Interviewer: What chemical problem does this site on the MoaD family protein from Thermoprotei pose?

Designer: It mixes exposed hydrophobic side chains with charged residues and loop backbone, so a binder must cover greasy surface without stranding polar groups. All the structures and binding effects here are computed, not measured.

Interviewer: The target sequence is: MNRSVKVKIKVYMTLPETLGWKEKIIELPRDKSTFRDLLDKLEDIKKIKDDLEKKGWRLIILVNGKHIEFLNGMDTVLNDGDEIAIFPPAAGG

The starting antibody Fv is: VH: EVQLLESGGGLEQPGGSLRLSCVVSGFTISNYWMNWVRQAPGKGLEWVAIIAPGEDLTYHADSVKGRFTISRDDSKNTLFLQMNNLRAEDTAVYYCTTQKYDRNYFSYDFWGQGTLVTVSS VL: DIVMTQSPLSLPVSPGEPASISCRSTQSLLFNGKNYLDWYLQKPGQSPQLLIYLASKRASGVPDRFSGSGSGTYFTLKISRVEAEDFGVYYCVQGMDVSTTFGQGTKLEIK

Predicted structure:
Amino acid sequence: MNRSVKVKIKVYMTLPETLGWKEKIIELPRDKSTFRDLLDKLEDIKKIKDDLEKKGWRLIILVNGKHIEFLNGMDTVLNDGDEIAIFPPAAGG
Amino acid sequence: EVQLLESGGGLEQPGGSLRLSCVVSGFTISNYWMNWVRQAPGKGLEWVAIIAPGEDLTYHADSVKGRFTISRDDSKNTLFLQMNNLRAEDTAVYYCTTQKYDRNYFSYDFWGQGTLVTVSS
Amino acid sequence: DIVMTQSPLSLPVSPGEPASISCRSTQSLLFNGKNYLDWYLQKPGQSPQLLIYLASKRASGVPDRFSGSGSGTYFTLKISRVEAEDFGVYYCVQGMDVSTTFGQGTKLEIK
Repeated sequence: MNRSVKVKIKVYMTLPETLGWKEKIIELPRDKSTFRDLLDKLEDIKKIKDDLEKKGWRLIILVNGKHIEFLNGMDTVLNDGDEIAIFPPAAGG
Repeated sequence: EVQLLESGGGLEQPGGSLRLSCVVSGFTISNYWMNWVRQAPGKGLEWVAIIAPGEDLTYHADSVKGRFTISRDDSKNTLFLQMNNLRAEDTAVYYCTTQKYDRNYFSYDFWGQGTLVTVSS
Repeated sequence: DIVMTQSPLSLPVSPGEPASISCRSTQSLLFNGKNYLDWYLQKPGQSPQLLIYLASKRASGVPDRFSGSGSGTYFTLKISRVEAEDFGVYYCVQGMDVSTTFGQGTKLEIK
């Protein structure tokens, strides 16, 4: 019986150099499988996200190509096999 | 000056293939989300595909998924669309366009002139 | 999926008259005090061009006769006095997802 959810997280652009990693597979308990629960296992991303938000900037966070803010934000429920892509805020323009 | 120049359109039969190119000048695409957007004759705009800055992360519209592949060559400042198994409903002008992301916001800054793809027997 | 619905789909107008176009989304576009809704104009034979971004901000070079308003799920583009160069098809577009969605278009045409 599978009581866990496995998700793949990829970080892009400047984030791999900042974090020291590019891709991780994270296993979450089925009953604690929100994006908030995922970030509790990824303190480095959580810190970057918090620091950017204090400055009025946001990471781009996609769950299977959909922006997390159009899902349930931090409370978005993750499913087994979900792919999460994280980008820094877009440079200038 | 910024220019996006599409090429590779033309007449093709159903089931055939075409490869579109978009050569960009005036800025370096490596830090931009790049898109293909199409417009069937007399119809509205339809997003086709997007590719993330500097990586091979791509998303395609359901109508083209499995048949079209967006790609980029940042060293040549060029965007591509490989179109396989063409159908009559793929007939459209295909636009290359940039899409900036600023604080969770996507906007189409620059557009090419478009290249016409016609699929008919 | 976010569906964008424009009204009307065709708007005949004489030069000098006002015009008003509406756009509705199936999901709120309001996040952190900003509305992620753009308006584009496609003139005959041309590529689309950005007119209004973040619901109400005019893009560079866009005349002040164009104004955008609205919040959440309902947005309006107004042209105070239509000029000859304003005819074409207007699109509203949500800017929150990588897979952007266009409204059906509103054709502004000479009455």

H: and L: mark its heavy and light chains, each numbered sequentially, and unprefixed residues are the target's. After H:Leu57→Asp, H:Tyr101→Phe and L:Phe31→Tyr together, does binding go down?

Designer: Yes, the predicted drop is large. In the starting design, H:Leu57 lies against Tyr12 and Phe87, H:Tyr101 against Ile60 and Ala90, and L:Phe31 against Glu69 and Phe70. The mutant has no reliable pose. Burying aspartate beside aromatic rings could be costly, but the mutations can't be separated here.

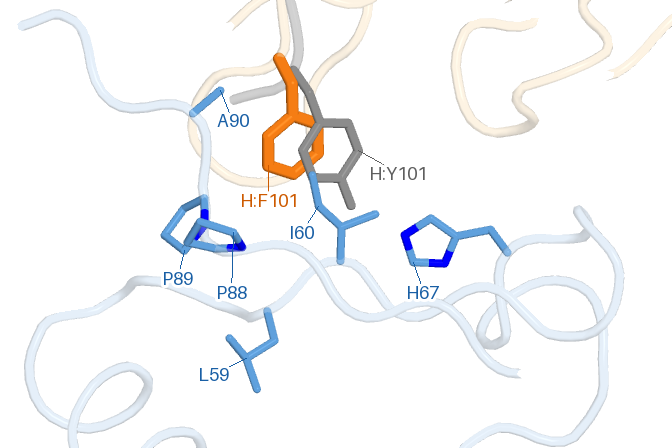
H:Tyr101→Phe near Ile60, Pro89 and Ala90, with the old side chain gray, the new one orange and target residues blue. Throughout, dashed lines are the polar contacts of just the one model drawn; the text goes by what most predictions agree on, which may be fewer bonds.

Interviewer: Does H:Trp33→Gly leave binding intact?

Designer: No, it is predicted to impair it severely. This CDR-H1 tryptophan rests on Phe87, and without it no convincing complex emerges. Glycine presumably leaves that ring uncovered.

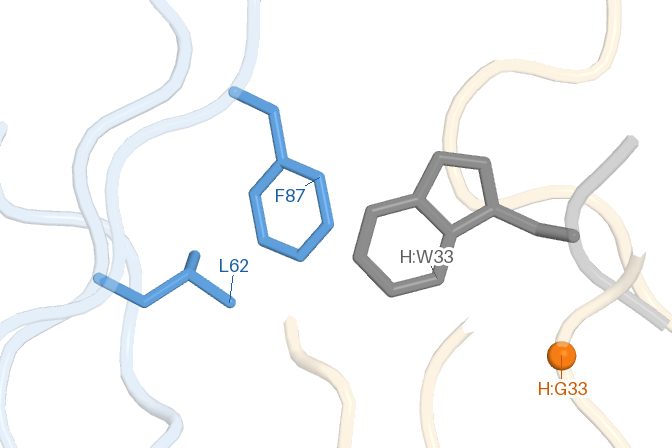
H:Trp33→Gly beside Leu62 and Phe87.

Interviewer: How would binding shift with H:Ala52→Tyr, L:Phe31→Tyr and L:Asp97→Phe?

Designer: It would likely weaken greatly. H:Ala52 touches Phe87, both light-chain residues touch Phe70, and the mutant's placement is uncertain. The added bulk may not fit, though no single mutation can be blamed.

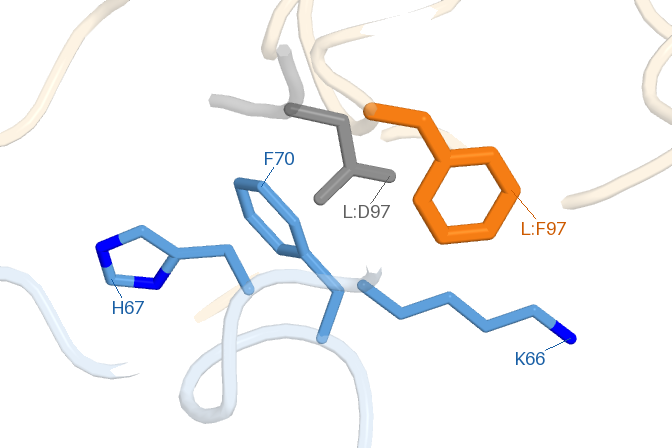
L:Asp97→Phe near Lys66, His67 and Phe70.

Interviewer: Does binding fall after L:Asp97→Met alone?

Designer: Yes, in the prediction. The CDR-L3 aspartate sits against Phe70, while methionine yields no dependable pose. Apparently a greasier side chain isn't enough, even beside a ring.

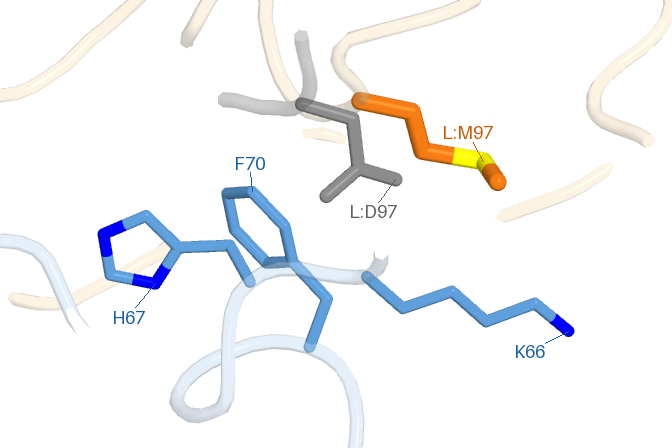
L:Asp97→Met near Lys66, His67 and Phe70.

Interviewer: Does binding survive H:Tyr59→Arg?

Designer: No, it is expected to suffer badly. The CDR-H2 tyrosine covers Leu62 and Gly65, and with arginine the model finds no trustworthy arrangement. A flexible cation may be a poor cover, especially near Lys66.

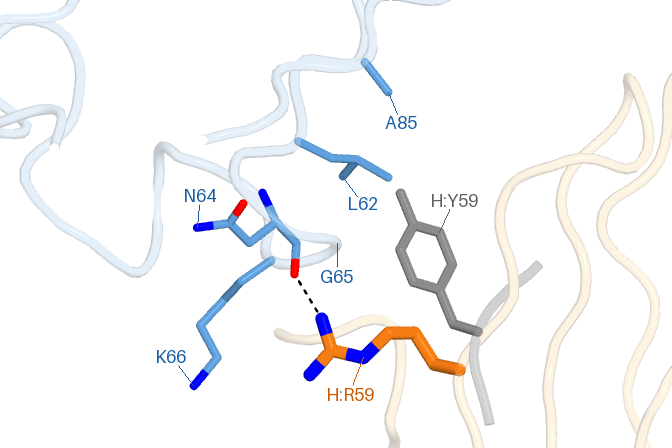
H:Tyr59→Arg near Leu62, Gly65 and Lys66.

Interviewer: What would H:Leu57→Trp do to binding?

Designer: It would probably strengthen it greatly. Leucine reaches Tyr12 and Phe87; tryptophan keeps those and adds Leu62 and Ala85, so its broad ring seems to fill out this hydrophobic patch. H:Tyr59 gives up Leu62, but H:Glu55 and L:Lys34 gain hydrogen bonds to the backbones of Met13 and Gly56, respectively, and L:Asp1 forms a salt bridge with Lys66. This becomes the current lead.

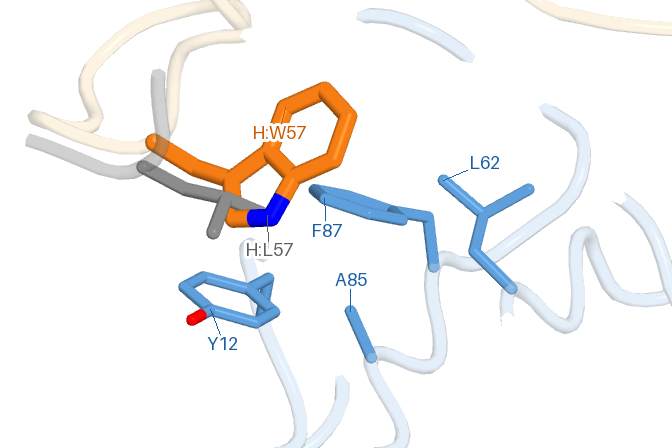
H:Leu57→Trp among Tyr12, Leu62, Ala85 and Phe87.

Interviewer: On that lead, do H:Trp33→Phe, H:Tyr101→Phe and L:Phe31→Tyr lower binding?

Designer: Yes, computed binding falls steeply. H:Phe33 still meets Phe87, but position H:101 keeps only Ala90, losing Ile60, Pro89 and a hydrogen bond to the Arg58 backbone. Position L:31 keeps Glu69 but loses Arg58, and H:Glu55 lets go of the Met13 backbone. Conservative swaps together seem to loosen the whole fit.

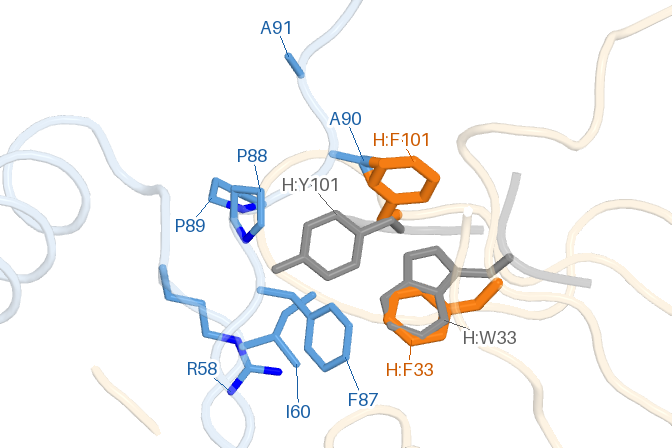
H:Tyr101→Phe and H:Trp33→Phe near Ile60, Phe87 and Ala90.

Interviewer: Do H:Tyr101→Phe, H:Asp102→Asn and L:Phe31→Tyr leave binding intact?

Designer: Yes, and they are predicted to improve it. In CDR-H3, H:Phe101 loses the bond to Arg58 but retains Ile60, Pro89 and Ala90. L:Tyr31 keeps Arg58 and Glu69, and neither residue at H:102 holds a steady contact. These contacts don't explain the gain, and all three mutations enter the current lead together.

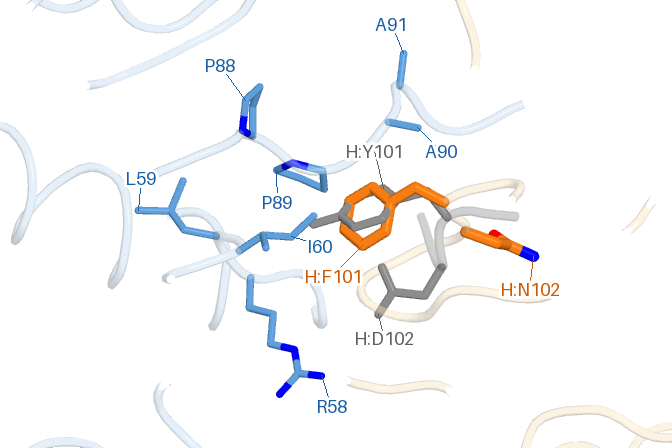
H:Tyr101→Phe and H:Asp102→Asn near Arg58, Ile60 and Pro89.

Interviewer: How would binding respond to H:Trp57→Asp?

Designer: It would likely weaken drastically. The ring spanning Tyr12, Leu62, Ala85 and Phe87 is gone, and no credible pose remains. With tryptophan ahead of leucine and aspartate faring poorly, this patch appears to reward nonpolar area.

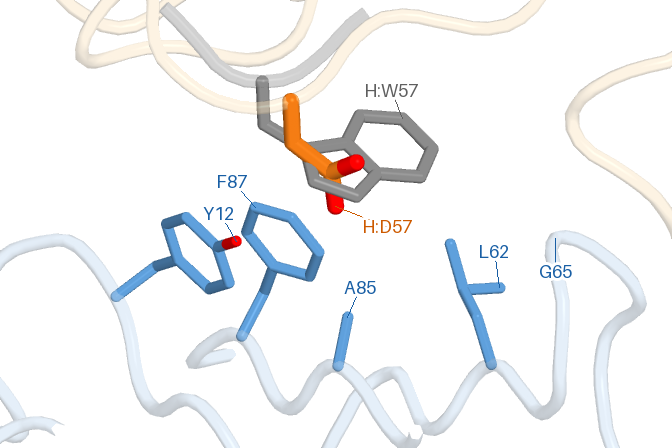
H:Trp57→Asp among Tyr12, Leu62, Ala85 and Phe87.

Interviewer: Does binding go down after H:Trp33→Phe by itself?

Designer: Yes, modelled binding declines. Phenylalanine still touches Phe87, but H:Glu55 loses Tyr12 and its bond to Met13, despite a new salt bridge from H:Asp56 to Lys10. The larger ring may help seat neighboring CDR-H2, which would fit the glycine result too.

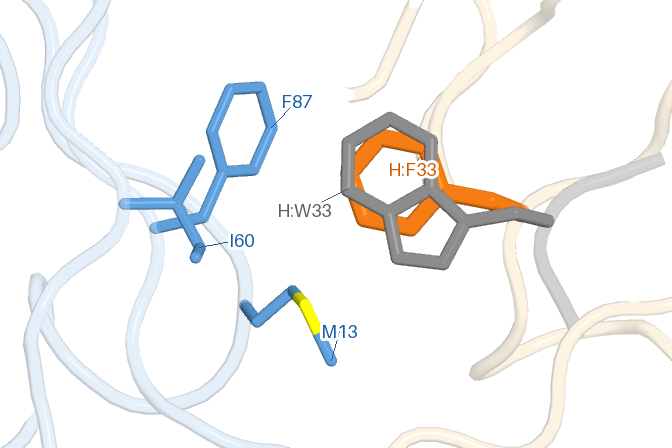
H:Trp33→Phe near Met13, Ile60 and Phe87.

Interviewer: Is binding preserved with H:Asp109→Val?

Designer: Yes, and the prediction improves. Neither side chain at this CDR-H3 position steadily touches the target. However, H:Phe101 gains Pro88 and a backbone-to-backbone hydrogen bond with Ala90, while L:Val98 reaches Ile60. I infer an indirect effect on loop shape. The valine joins the current lead.

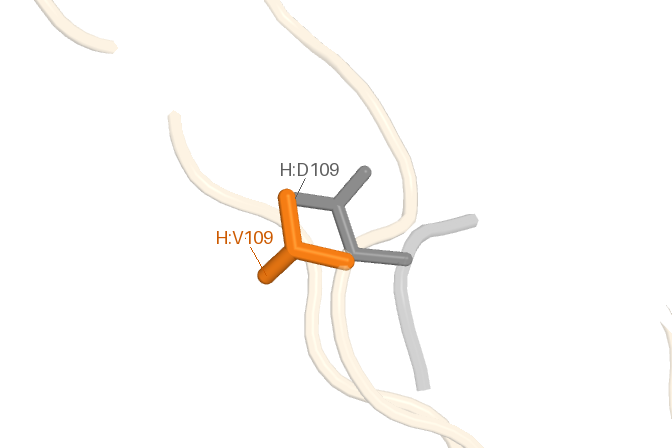
H:Asp109→Val, with no target residue close enough to be drawn.

Interviewer: How would binding shift if the binder took on L:Asp97→Asn?

Designer: It would probably weaken sharply. In the current lead, the aspartate forms a salt bridge with Lys66, bonds to the His67 backbone and touches Phe70. Asparagine keeps the latter two but merely rests against Lys66. Elsewhere, H:Trp57 gains Gly65, while H:Tyr32 loses Gly93 and H:Phe101 loses Pro88. Since the shapes are so similar, charge seems to matter, consistent with the methionine result.

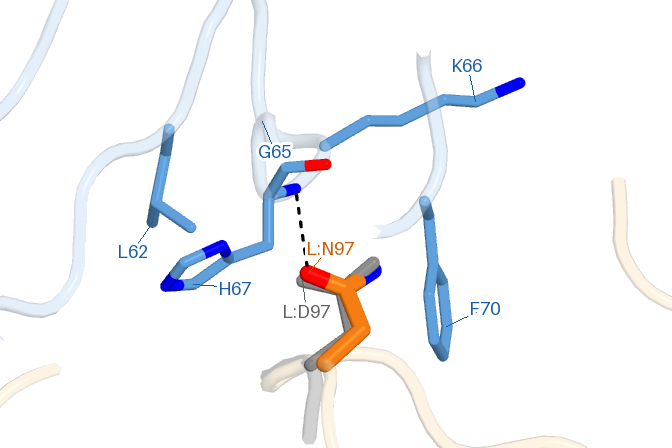
L:Asp97→Asn near Lys66, His67 and Phe70.

Interviewer: After H:Arg103→Glu, does binding drop?

Designer: Yes, it is predicted to. The CDR-H3 arginine lies against the target's Trp57 and Pro89, whereas glutamate makes no lasting contact. H:Asn104 picks up that tryptophan, but H:Phe101 loses Arg58, Ile60 and Pro88. Arginine's length and flat tip may help brace the loop.

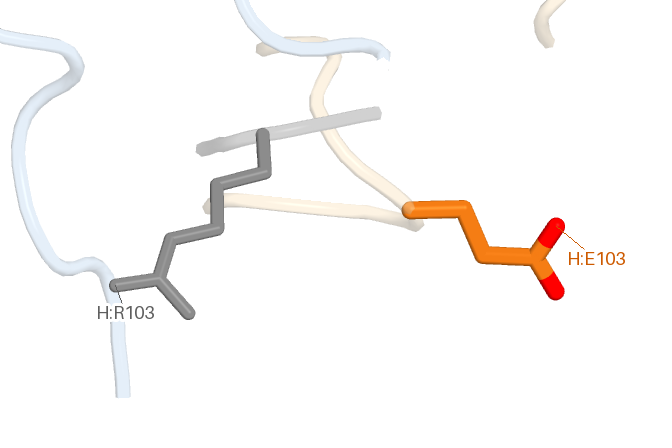
H:Arg103→Glu, with the old binder laid onto the new pose and no target residue close enough to be drawn.

Interviewer: Does L:Asn32→Tyr leave binding intact?

Designer: No, the computed loss is large. This CDR-L1 asparagine hydrogen-bonds to the Glu53 backbone; tyrosine leans on Arg58 instead. H:Phe101 loses Arg58 and Pro88, and H:Tyr32 loses its bond to Gly93. A compact polar group seems to suit the spot better than a ring.

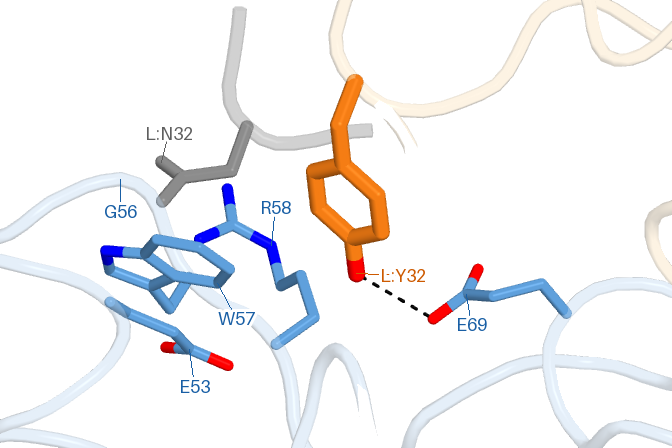
L:Asn32→Tyr near Glu53, Gly56 and Arg58.

Interviewer: Which way would H:Glu55→Met move binding?

Designer: It would likely weaken it a great deal. Glutamate touches Tyr12 and bonds to the Met13 backbone. Methionine contacts both residues but forms no such bond, and nonpolar contact apparently can't replace it.

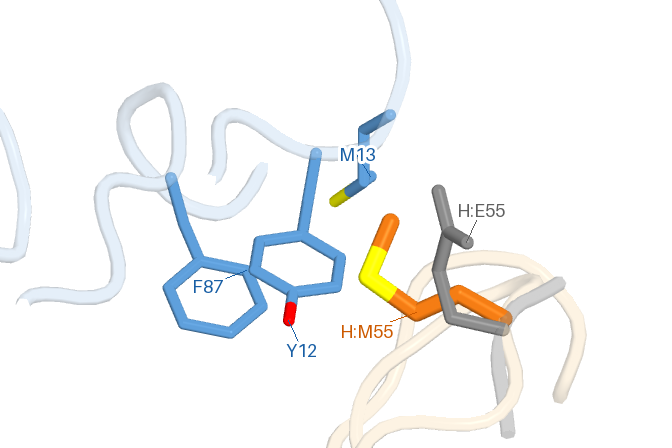
H:Glu55→Met beside Tyr12 and Met13.

Interviewer: Does binding decline after L:Tyr31→His?

Designer: Yes, markedly, in the model. In the current lead this CDR-L1 tyrosine hydrogen-bonds to Lys49 and Glu53 and lies against Arg58 and Glu69. Histidine only grazes Glu69, while H:Tyr32 loses Gly93 and H:Phe101 loses Arg58. The smaller ring probably lacks the reach.

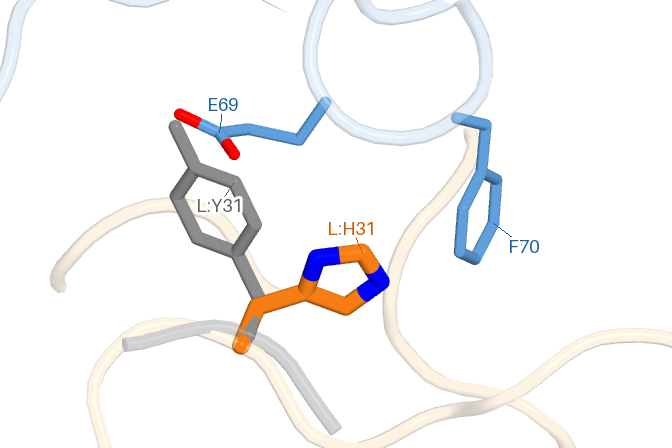
L:Tyr31→His near Glu69 and Phe70, with the old binder laid onto the new pose.

Interviewer: Does binding hold up with L:Gln27→Thr, L:Asn32→Tyr and L:Asp97→Glu?

Designer: No, it is expected to be much weaker. L:Thr27 still touches Phe70 but lacks glutamine's bond to its backbone. L:Tyr32 loses Glu53, and L:Glu97 keeps only Phe70, missing Lys66 and His67 despite its charge. L:Tyr31 gains a bond to Glu69, but H:Phe101 loses Arg58, Pro88 and its bond to Ala90. L:Asn32→Tyr is already costly alone, so the share of the others is unknown.

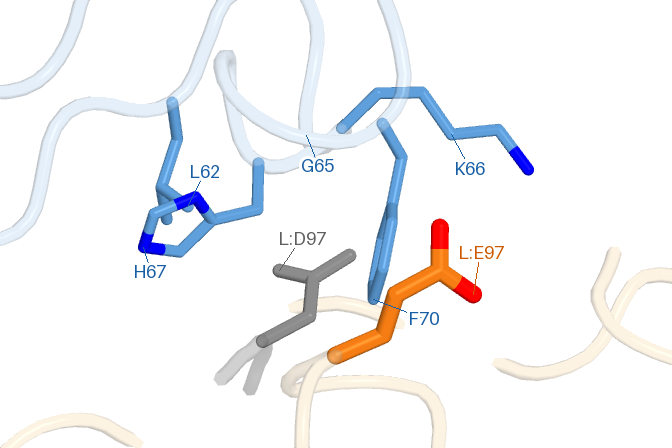
L:Asp97→Glu near Lys66, His67 and Phe70.

Interviewer: Which design comes out best overall?

Designer: The one carrying H:Leu57→Trp, H:Tyr101→Phe, H:Asp102→Asn, H:Asp109→Val and L:Phe31→Tyr. It is predicted to bind far better than the start, and its interface is modelled with confidence.

Its sequence is: VH: EVQLLESGGGLEQPGGSLRLSCVVSGFTISNYWMNWVRQAPGKGLEWVAIIAPGEDWTYHADSVKGRFTISRDDSKNTLFLQMNNLRAEDTAVYYCTTQKFNRNYFSYVFWGQGTLVTVSS VL: DIVMTQSPLSLPVSPGEPASISCRSTQSLLYNGKNYLDWYLQKPGQSPQLLIYLASKRASGVPDRFSGSGSGTYFTLKISRVEAEDFGVYYCVQGMDVSTTFGQGTKLEIK

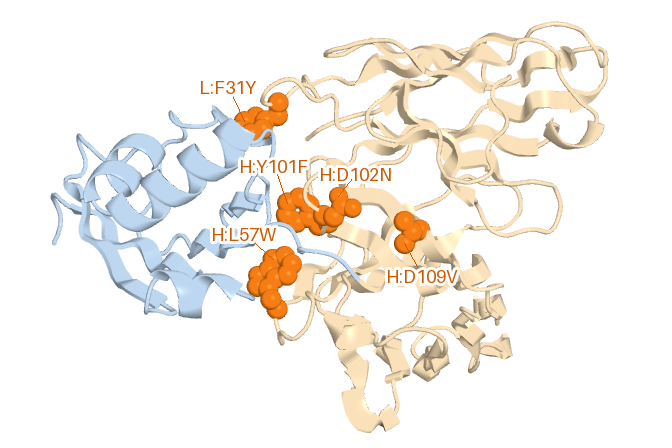
The final complex, with the target pale blue, the binder pale orange and side chains that differ from the start as orange spheres.

Interviewer: So what does this target want from a binder?

Designer: The predictions favor broad aromatic cover on its hydrophobic face: H:Trp57 across Tyr12, Leu62, Ala85 and Phe87, H:Trp33 on Phe87, and H:Tyr59 by Gly65. In CDR-H3 they favor a ring at H:101 against Ile60 and the prolines, arginine at H:103, and valine over aspartate at H:109, away from the target.

Around that, they favor precisely placed polar groups: H:Glu55 for the Met13 backbone, L:Asp97 for Lys66 and His67, L:Asn32 for the Glu53 backbone, and a long ring at L:31, where tyrosine reaches Lys49 and Glu53. They argue against shrinking the tryptophans, putting charge on the hydrophobic patch, neutralizing L:Asp97, or trading backbone hydrogen bonds for greasy bulk.